The target is the bacterial phosphoribosylformylglycinamidine synthase subunit PurS.

Target sequence: MFEVKITINLKPTVNNPEGLTIKSSLESLGFSNLNSVRVGKNIIVKIDSDDKNEVILQVEEMCSKLLANPIIEQYEFDINQI

Starting nanobody, numbered sequentially along the chain: QVQLQESGGGSVQPGGSLTLSCAASGYDDDIISEGWFRQAPGKENEGVAAIRIVSGRTTYADSVKGRFTISRDNAKDTVYLRMNSLKPEDTAIYYCASDRRVRFYGGDYDYWGQGTQVTVSS

Backbone model:
């Protein structure tokens, strides 16, 4: 069995409205030395398989078909056997 | 141990082309991404391109998209960066890197080469 931790972020050139709102709120609370704040998604998938390469291909397909919008987002993931 | 050795750097005029190579050795089954980074004098290191070993998918920084191509020879564990339409702004030390995660063209990679100089000037 594999545990896959998928991180999905907006591309660096794309505005992150949630990050901008959080930055503004943190500045209101007195955190005034912030250069930037950005927010992404972390998705954890457990896959019942013994073939790491097949899991890699499957997760890349999940990201392509559903989990990430390739126009504005990018993804990374790690894979651990459990 | 994982070792990465870059080659193919040099001097070229604007508009020229170079191909960089990175020979890898000591890979275990956990290495799944490779990438190219560059550092210009006085600037921070930046990601240029990445390739996924299993899927073959590639990603590129916007500044090089359409001009640079990353590829690999699976039999030799060698990754390439073909650089076309070179500009003075492309002048930098170029580093090969590899990682245990599926990565995009940037990020903090686990293993690094020693670098090769690329100079673009008239």
């Amino acid at each position: 069995m594999f545990e896959v931790k998928i991180t999905i972020n907006l591309k660096p050139t794309v505005n992150n409205p949630e990050g901008l709102t959080i930055k503004s709120s943190l500045e209101s609370l007195g955190f005034s030395n912030l250069n930037s704040v950005r927010v992404g998604k972390n998705i954890i998938v457990k896959i019942d398989s013994d073939d790491k390469n097949e899991v890699i291909l499957q997760v890349e397909e999940m990201c392509s078909k559903l989990l990430a919008n390739p126009i504005i987002e990018q993804y990374e993931f790690d894979i651990n056997q459990i | 141990q994982v070792q990465l050795q870059e080659s193919g750097g040099g001097s070229v005029q604007p508009g020229g082309s170079l191909t960089l190579s990175c020979a890898a050795s000591g890979y275990d089954d956990d290495i799944i991404s490779e990438g190219w980074f560059r550092q210009a004098p006085g600037k921070e290191n930046e990601g240029v391109a990445a390739i996924r070993i299993v899927s073959g998918r590639t990603t590129y920084a916007d500044s090089v998209k359409g001009r640079f191509t990353i590829s690999r020879d699976n039999a030799k564990d060698t990754v390439y960066l073909r650089m076309n339409s070179l500009k003075p702004e492309d002048t930098a030390i170029y580093y090969c890197a590899s990682d245990r995660r599926v990565r995009f063209y940037g990020g903090d990679y686990d293993y690094w080469g020693q670098g090769t100089q690329v100079t673009v000037s008239s």

Every structure and binding outcome described here comes from computational prediction, and none has been measured.

The first step, p.Asp30Glu/p.Ile32Val/p.Ser55Asn, is predicted to bind more weakly than the starting nanobody. Originally, CDR1 residues Asp30 and Ile32 meet a target helix through a salt bridge to Lys52 and packing against Ile56, while Ser55 in CDR2 hydrogen-bonds to target Glu60. The variant cannot be placed reliably, so we cannot tell which replacement matters.

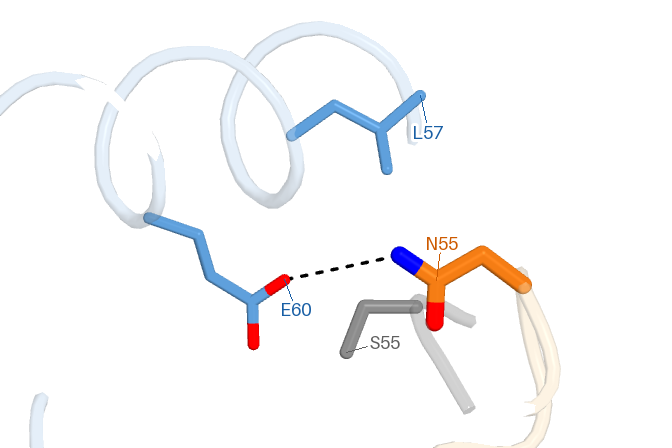
The p.Ser55Asn site near target Leu57 and Glu60, with the old side chain gray, the new one orange and target residues blue. Here and below, any dashes link polar atoms that lie close in one sampled model; some don't hold up in repeat predictions, and the text doesn't count them.

With p.Ser55Ile/p.Arg103His, computed binding goes down. Isoleucine has no hydroxyl to offer target Glu60, and a shorter, mostly uncharged histidine is unlikely to reproduce the salt bridge from Arg103 in CDR3 to target Glu76. Both explanations are inferences, since the modelled complex is too uncertain to read.

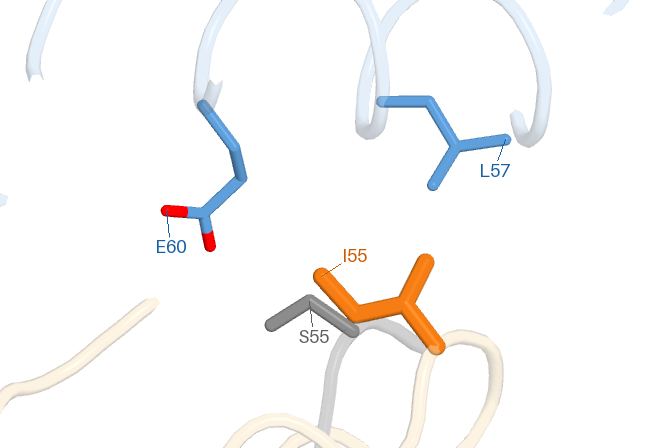
The p.Ser55Ile site beside target Leu57 and Glu60.

Next, p.Ile32Ser/p.Ser55Thr is predicted to be neutral. Ser32 only grazes target Ile56, and Thr55 rests against target Glu60 in place of the hydrogen bond. The binder's Arg52 gains a hydrogen bond to the backbone of target Tyr75, which may compensate. The starting nanobody remains the best design so far.

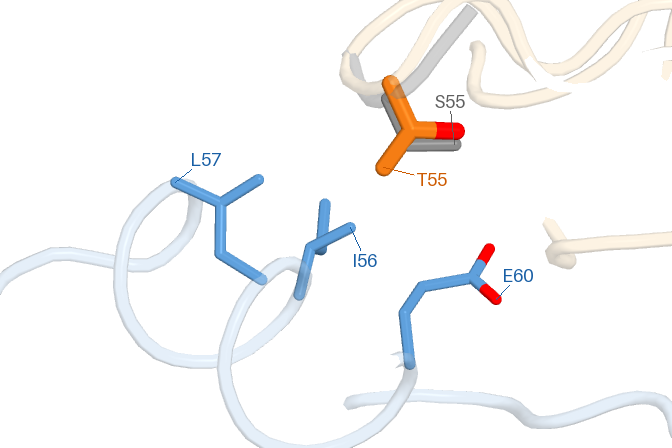
The p.Ser55Thr site with target Ile56, Leu57 and Glu60.

The combination p.Arg52Lys/p.Arg103Asn/p.Gly106Ala underperforms badly in silico. Arg52 in CDR2 normally links the target's helix and strand, pairing with Glu60 and hydrogen-bonding to Tyr75. Lysine keeps the charge but lacks the broad guanidinium group. Asn103 gives up the charge facing target Glu76, which Gly106 only brushes. No dependable pose emerges to separate these effects.

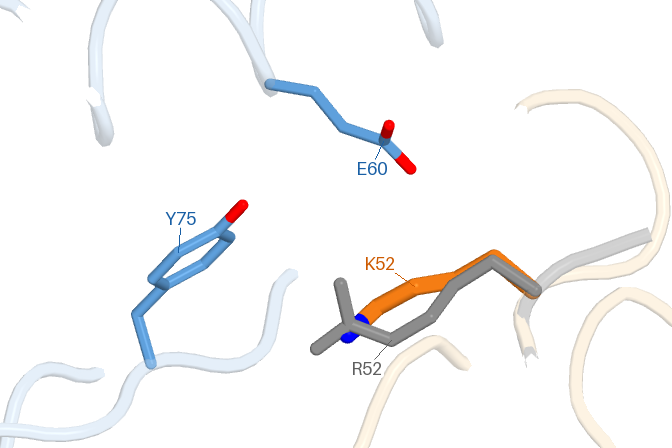
The p.Arg52Lys site with target Glu60 and Tyr75.

For p.Phe104Asn/p.Gly106Thr, computed binding goes up. Phe104 in CDR3 lay against target Gln74 and Glu76. Asn104 lies against Gln74 and Tyr75 and hydrogen-bonds to the Tyr75 backbone, including a main-chain pairing. An exposed strand edge offers backbone polar groups, so asparagine plausibly suits it. However, Thr106, without a lasting contact, could shape the loop, and binder Arg57 gains a salt bridge to target Glu61. Both replacements are carried forward.

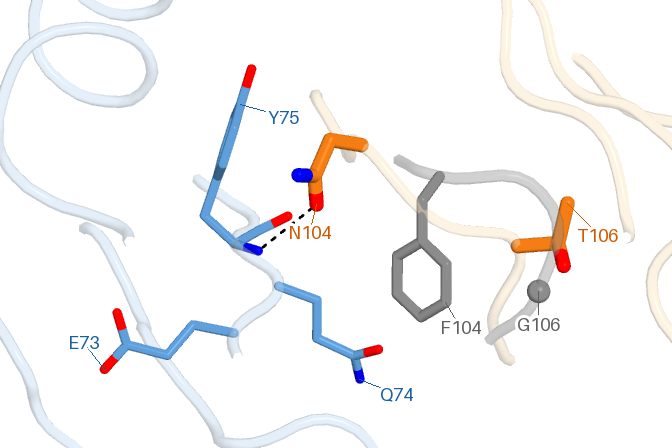
The p.Phe104Asn/p.Gly106Thr sites near target Glu73, Gln74 and Tyr75, with the old binder laid onto the new pose.

Applied to that design, p.Asp30Glu/p.Arg52Gln/p.Asn104Arg leaves computed binding about level. Glu30 and Gln52 give up their salt bridges to target Lys52 and Glu60, and the binder loses its Ser55 hydrogen bond and its Arg57 bridge to target Glu61. However, Arg104 now pairs with Glu60 while still bonding to the Tyr75 backbone, and binder Arg103 reaches target Asp78. One arginine seems to cover for another. The replacements are not kept.

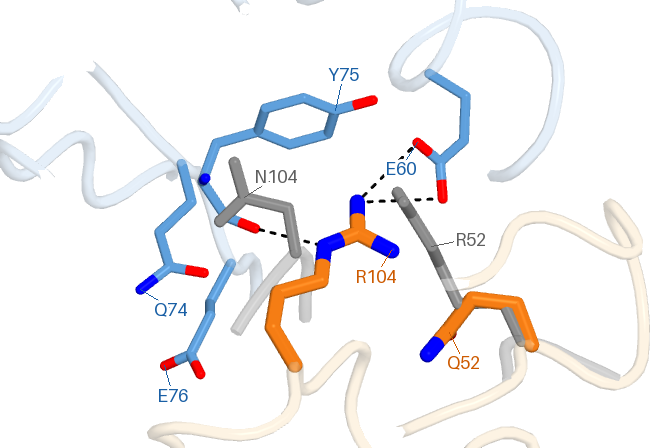
The p.Asn104Arg/p.Arg52Gln sites with target Glu60, Gln74, Tyr75 and Glu76, the old binder superposed on the new pose.

On its own, p.Ser55Ala is predicted to be deleterious. Removing the hydroxyl removes the hydrogen bond to target Glu60. The binder's Arg52 also lets go of target Tyr75, and its Val54 comes off target Ile56 and Leu57, suggesting that serine helps seat CDR2 on the helix.

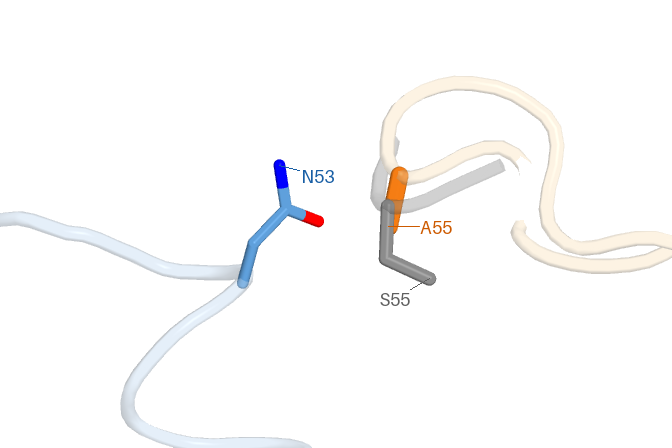
The p.Ser55Ala site near target Asn53, with the old binder laid onto the new pose.

The variant p.Arg52Asn/p.Asn104Phe/p.Tyr105Met is a much poorer predicted binder. Asn52 retains a hydrogen bond to target Glu60 but no salt bridge, and Phe104 touches target Tyr75 without the backbone bonds. Met105 holds nothing consistently, whereas Tyr105 lay against target Gln74 and Tyr75 and bonded to Glu76. Unlike in the Gln52 variant, no new arginine makes up for the lost charge.

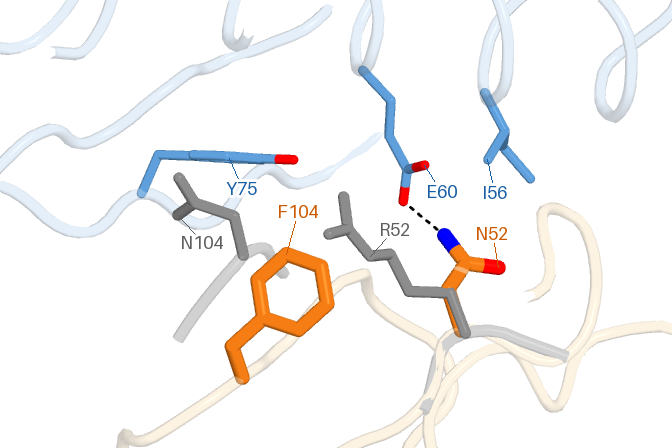
The p.Asn104Phe/p.Arg52Asn sites with target Ile56, Glu60 and Tyr75, the old binder superposed on the new pose.

In the next step, p.Ile32Leu/p.Arg103Tyr/p.Tyr105Arg outperforms the best design so far in silico. Leu32 sits against target Ile56, from which Ile32 had drifted. Tyr103 still leans on target Glu76, without the salt bridge, and Arg105 contacts target Gln74. Binder Arg52 also packs more closely on Glu60. Better hydrophobic fit at the helix may contribute, while CDR3 keeps its net charge. All three are carried forward, their individual shares unknown.

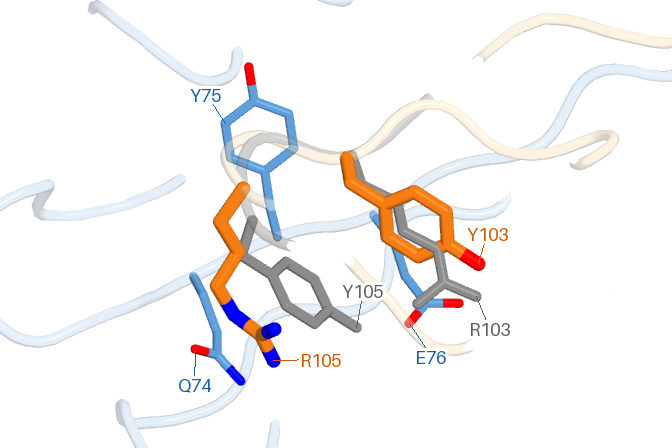
The p.Tyr105Arg/p.Arg103Tyr sites along target Gln74, Tyr75 and Glu76.

With p.Val54Ile/p.Val102Asn/p.Tyr103Asn, computed binding goes down sharply. Ile54 covers the same target Asn53, Ile56 and Leu57 as valine. Asn102 preserves the main-chain bond to target Phe77, and the two asparagines add hydrogen bonds to target Glu60 and Glu76. Yet binder Asp99 now approaches the like-charged Glu76, and the Arg52 bond to Tyr75 and the Arg105 contact with Gln74 disappear. The new bonds may not repay these changes and the loss of nonpolar surface.

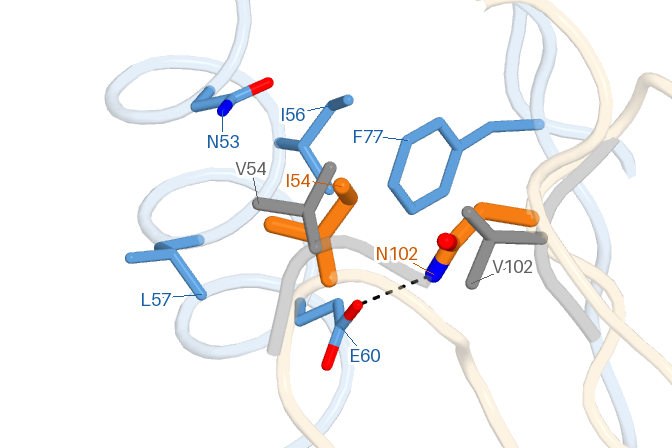
The p.Val102Asn/p.Val54Ile sites with target Asn53, Ile56, Leu57, Glu60 and Phe77.

The pair p.Arg101Pro/p.Arg105Pro is predicted to be strongly deleterious. Arg101 in CDR3 was bridging to target Glu76 and lying across Phe77 and Asp78, with Arg105 on target Gln74. No trustworthy pose remains. Prolines remove both charges and constrain the backbone, probably a poor fit for a loop that follows an acidic strand.

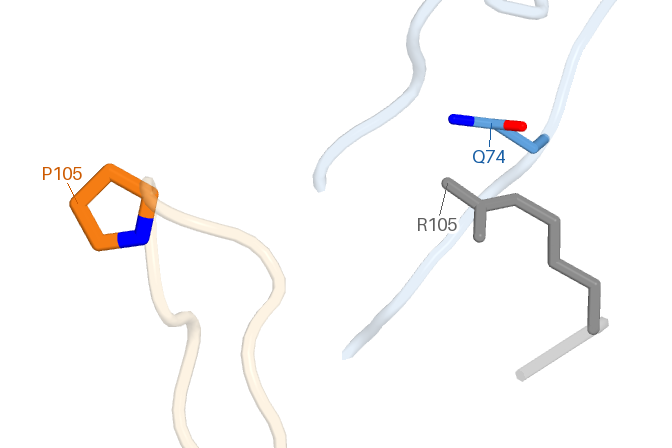
The p.Arg105Pro site near target Gln74, with the variant laid onto the earlier design's pose.

Then p.Asp29Asn/p.Tyr103Asp/p.Arg105Asn is predicted to bind far more weakly. Asn29 in CDR1 keeps the backbone hydrogen bond to target Lys52. Asp103, however, leaves target Glu76 for glancing contacts with Lys11, Pro70, Gln74 and Tyr75, while Asn105 merely skims Lys11 and Gln74. Binder Arg101 slips off target Asp78. A more negative CDR3 is plausibly repelled by this strand.

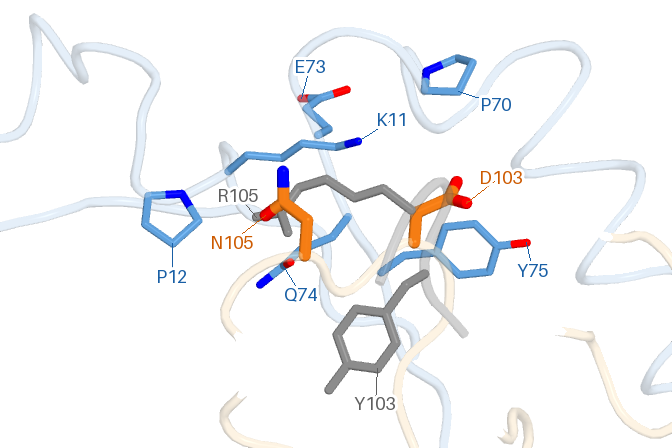
The p.Tyr103Asp/p.Arg105Asn sites near target Lys11, Pro70, Gln74 and Tyr75, the old binder superposed on the new pose.

In silico, p.Val54Tyr/p.Arg101Phe/p.Asn104Val underperforms by a wide margin. The complex is not convincingly modelled. Tyrosine may crowd the site that Val54 fills against target Asn53, Ile56 and Leu57, Phe101 cannot form a salt bridge to target Glu76, and Val104 has no polar side chain for the Tyr75 backbone.

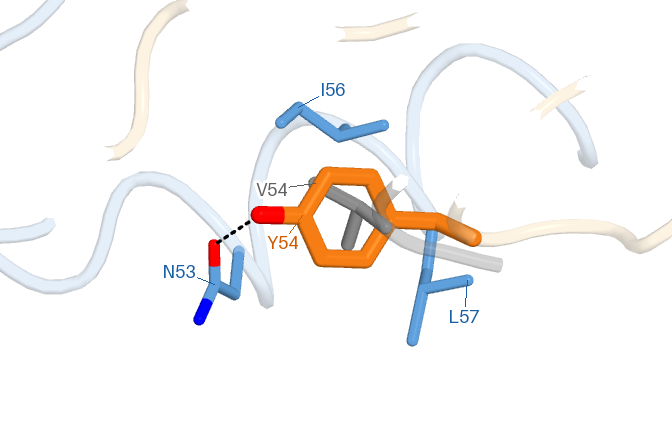
The p.Val54Tyr site against target Asn53, Ile56 and Leu57.

The single replacement p.Asn104Ile gives a far poorer predicted binder. It alone is enough to leave the binding pose unresolved. Isoleucine is close to asparagine in size but is branched near the backbone and has no amide, which suggests that shape and polarity matter opposite target Tyr75.

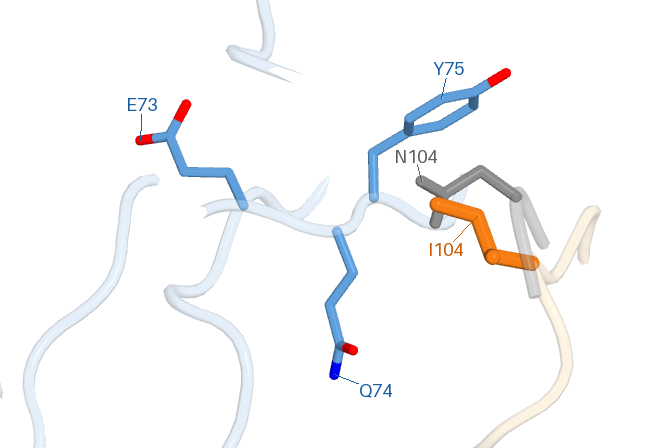
The p.Asn104Ile site beside target Glu73, Gln74 and Tyr75.

Computed binding goes down steeply with p.Ser55Ile/p.Asn104Tyr. The residues that hydrogen-bond to target Glu60 and the Tyr75 backbone are replaced together, and no reliable placement results. Tyrosine has a hydroxyl, but at the far end of a rigid ring it may be badly placed to substitute for the amide.

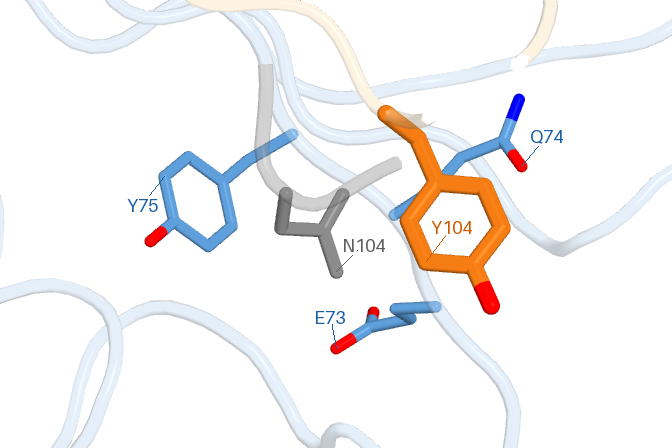
The p.Asn104Tyr site beside target Glu73, Gln74 and Tyr75.

The step p.Asn104Val/p.Arg105Tyr is predicted to weaken binding greatly. Val104 loses the backbone bonds and only brushes target Gln74 and Tyr75, Tyr105 makes no persistent contact, and binder Arg52 and Val102 no longer pack against target Glu60. Since tyrosine served at 105 in earlier designs, valine is the likelier cause, in keeping with the isoleucine result.

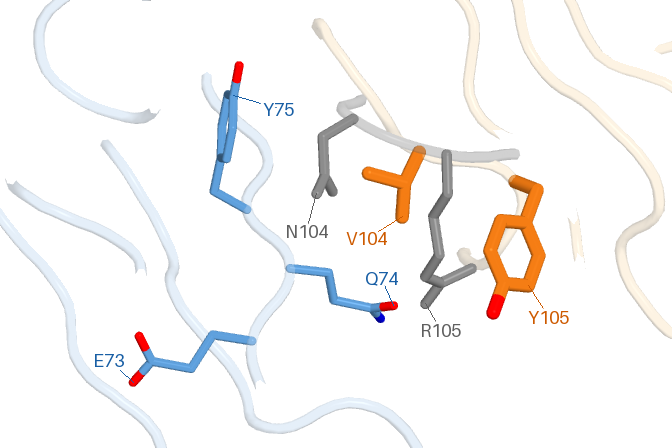
The p.Asn104Val/p.Arg105Tyr sites near target Glu73, Gln74 and Tyr75.

With p.Arg100Thr, the nanobody is predicted to bind more tightly. Neither residue at this CDR3 position contacts the target consistently. Elsewhere, binder Asp29 loses its bond to target Lys52, Arg52 its packing on target Glu60, and Asn104 its contact with target Gln74. The contacts do not explain the gain, though an effect on loop conformation is possible. Thr100 is carried forward.

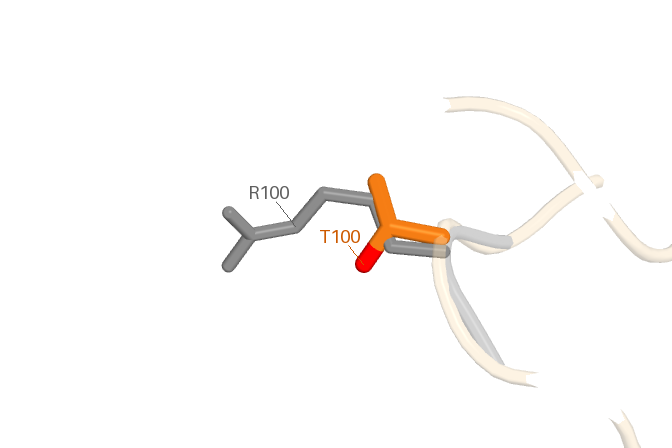
The p.Arg100Thr site, with no target residue close enough to be drawn.

Next, p.Leu32Phe is predicted to be highly deleterious. The nanobody adopts a different pose, in which Phe32 has left target Ile56 and lightly touches Tyr75 and Glu76. Serine was tolerated here in an earlier variant, so the likelier problem is too much bulk.

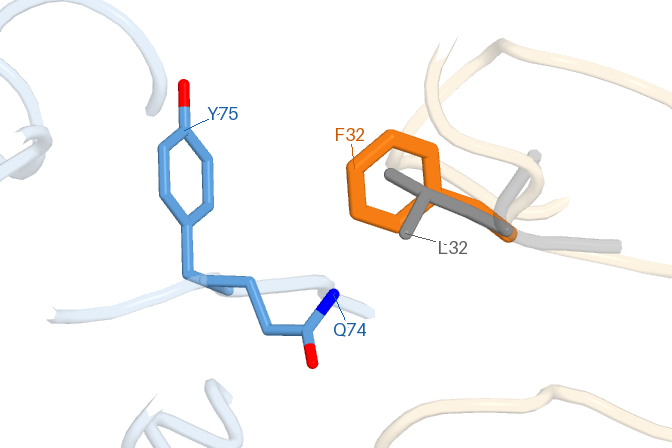
The p.Leu32Phe site near target Gln74 and Tyr75, with the old binder laid onto the new pose.

For p.Arg101Ser, computed binding goes down substantially. Serine only just reaches target Glu76, Phe77 and Asp78, losing both the salt bridge and arginine's long packing surface. A new hydrogen bond from binder Tyr103 to Glu76 and renewed contact between Asn104 and target Gln74 apparently cannot compensate.

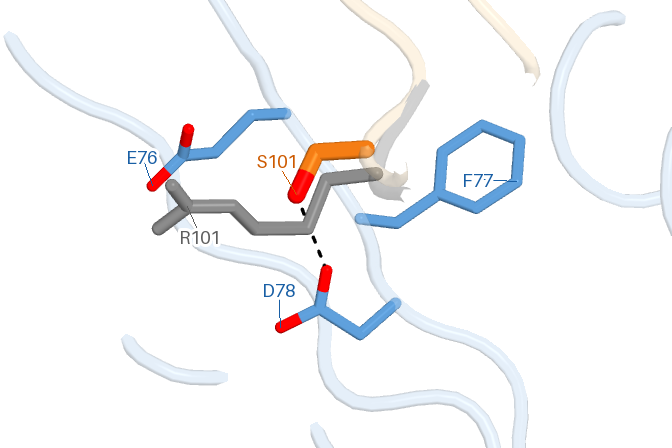
The p.Arg101Ser site with target Glu76, Phe77 and Asp78.

The best design overall carries p.Ile32Leu/p.Arg100Thr/p.Arg103Tyr/p.Phe104Asn/p.Tyr105Arg/p.Gly106Thr. It is a far better predicted binder than the starting nanobody, with a confidently modelled interface.

Final sequence: QVQLQESGGGSVQPGGSLTLSCAASGYDDDILSEGWFRQAPGKENEGVAAIRIVSGRTTYADSVKGRFTISRDNAKDTVYLRMNSLKPEDTAIYYCASDTRVYNRTGDYDYWGQGTQVTVSS

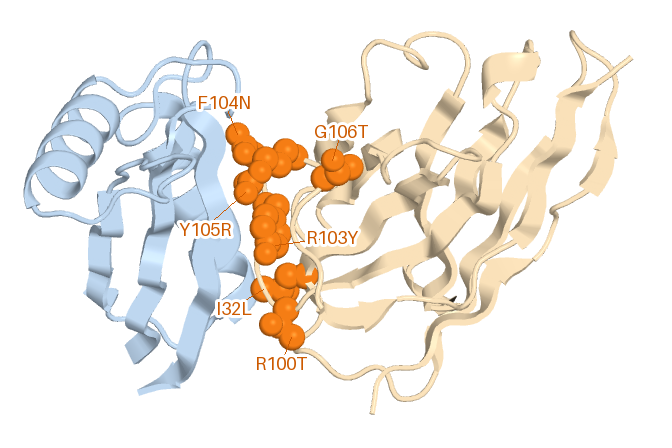
The whole final complex, with the target pale blue, the binder pale orange and side chains that differ from the start as orange spheres.

The predictions favor a binder that engages both the target's helix and its neighboring strand. On the helix, they favor compact aliphatic side chains: binder Leu32 on Ile56, and Val54 across Asn53, Ile56 and Leu57. Target Glu60 is best served by a hydroxyl at binder position 55 and a nearby arginine, normally Arg52, although Arg104 appears able to stand in. Binder Asp30 pairs with target Lys52, but the evidence that this is needed is weak.

Along the strand, the predictions favor backbone pairing and positive charge. Binder Val102 and Asn104 bond to the main chain of target Phe77 and Tyr75, and position 104 does best with a polar side chain able to reach that backbone. Binder Arg101 and Arg105 both form salt bridges to target Glu76 in the final model, with Tyr103 packed against it and Arg105 also bonding to the Tyr75 backbone. Away from the interface, threonine is preferred to arginine at binder position 100.

Single replacements argue against phenylalanine at binder position 32, alanine at 55, serine at 101 and isoleucine at 104. Less certainly, because they came with other changes, the predictions also disfavor an aromatic ring at 54, valine or aromatic residues at 104, prolines in CDR3 and an acidic residue facing target Glu76.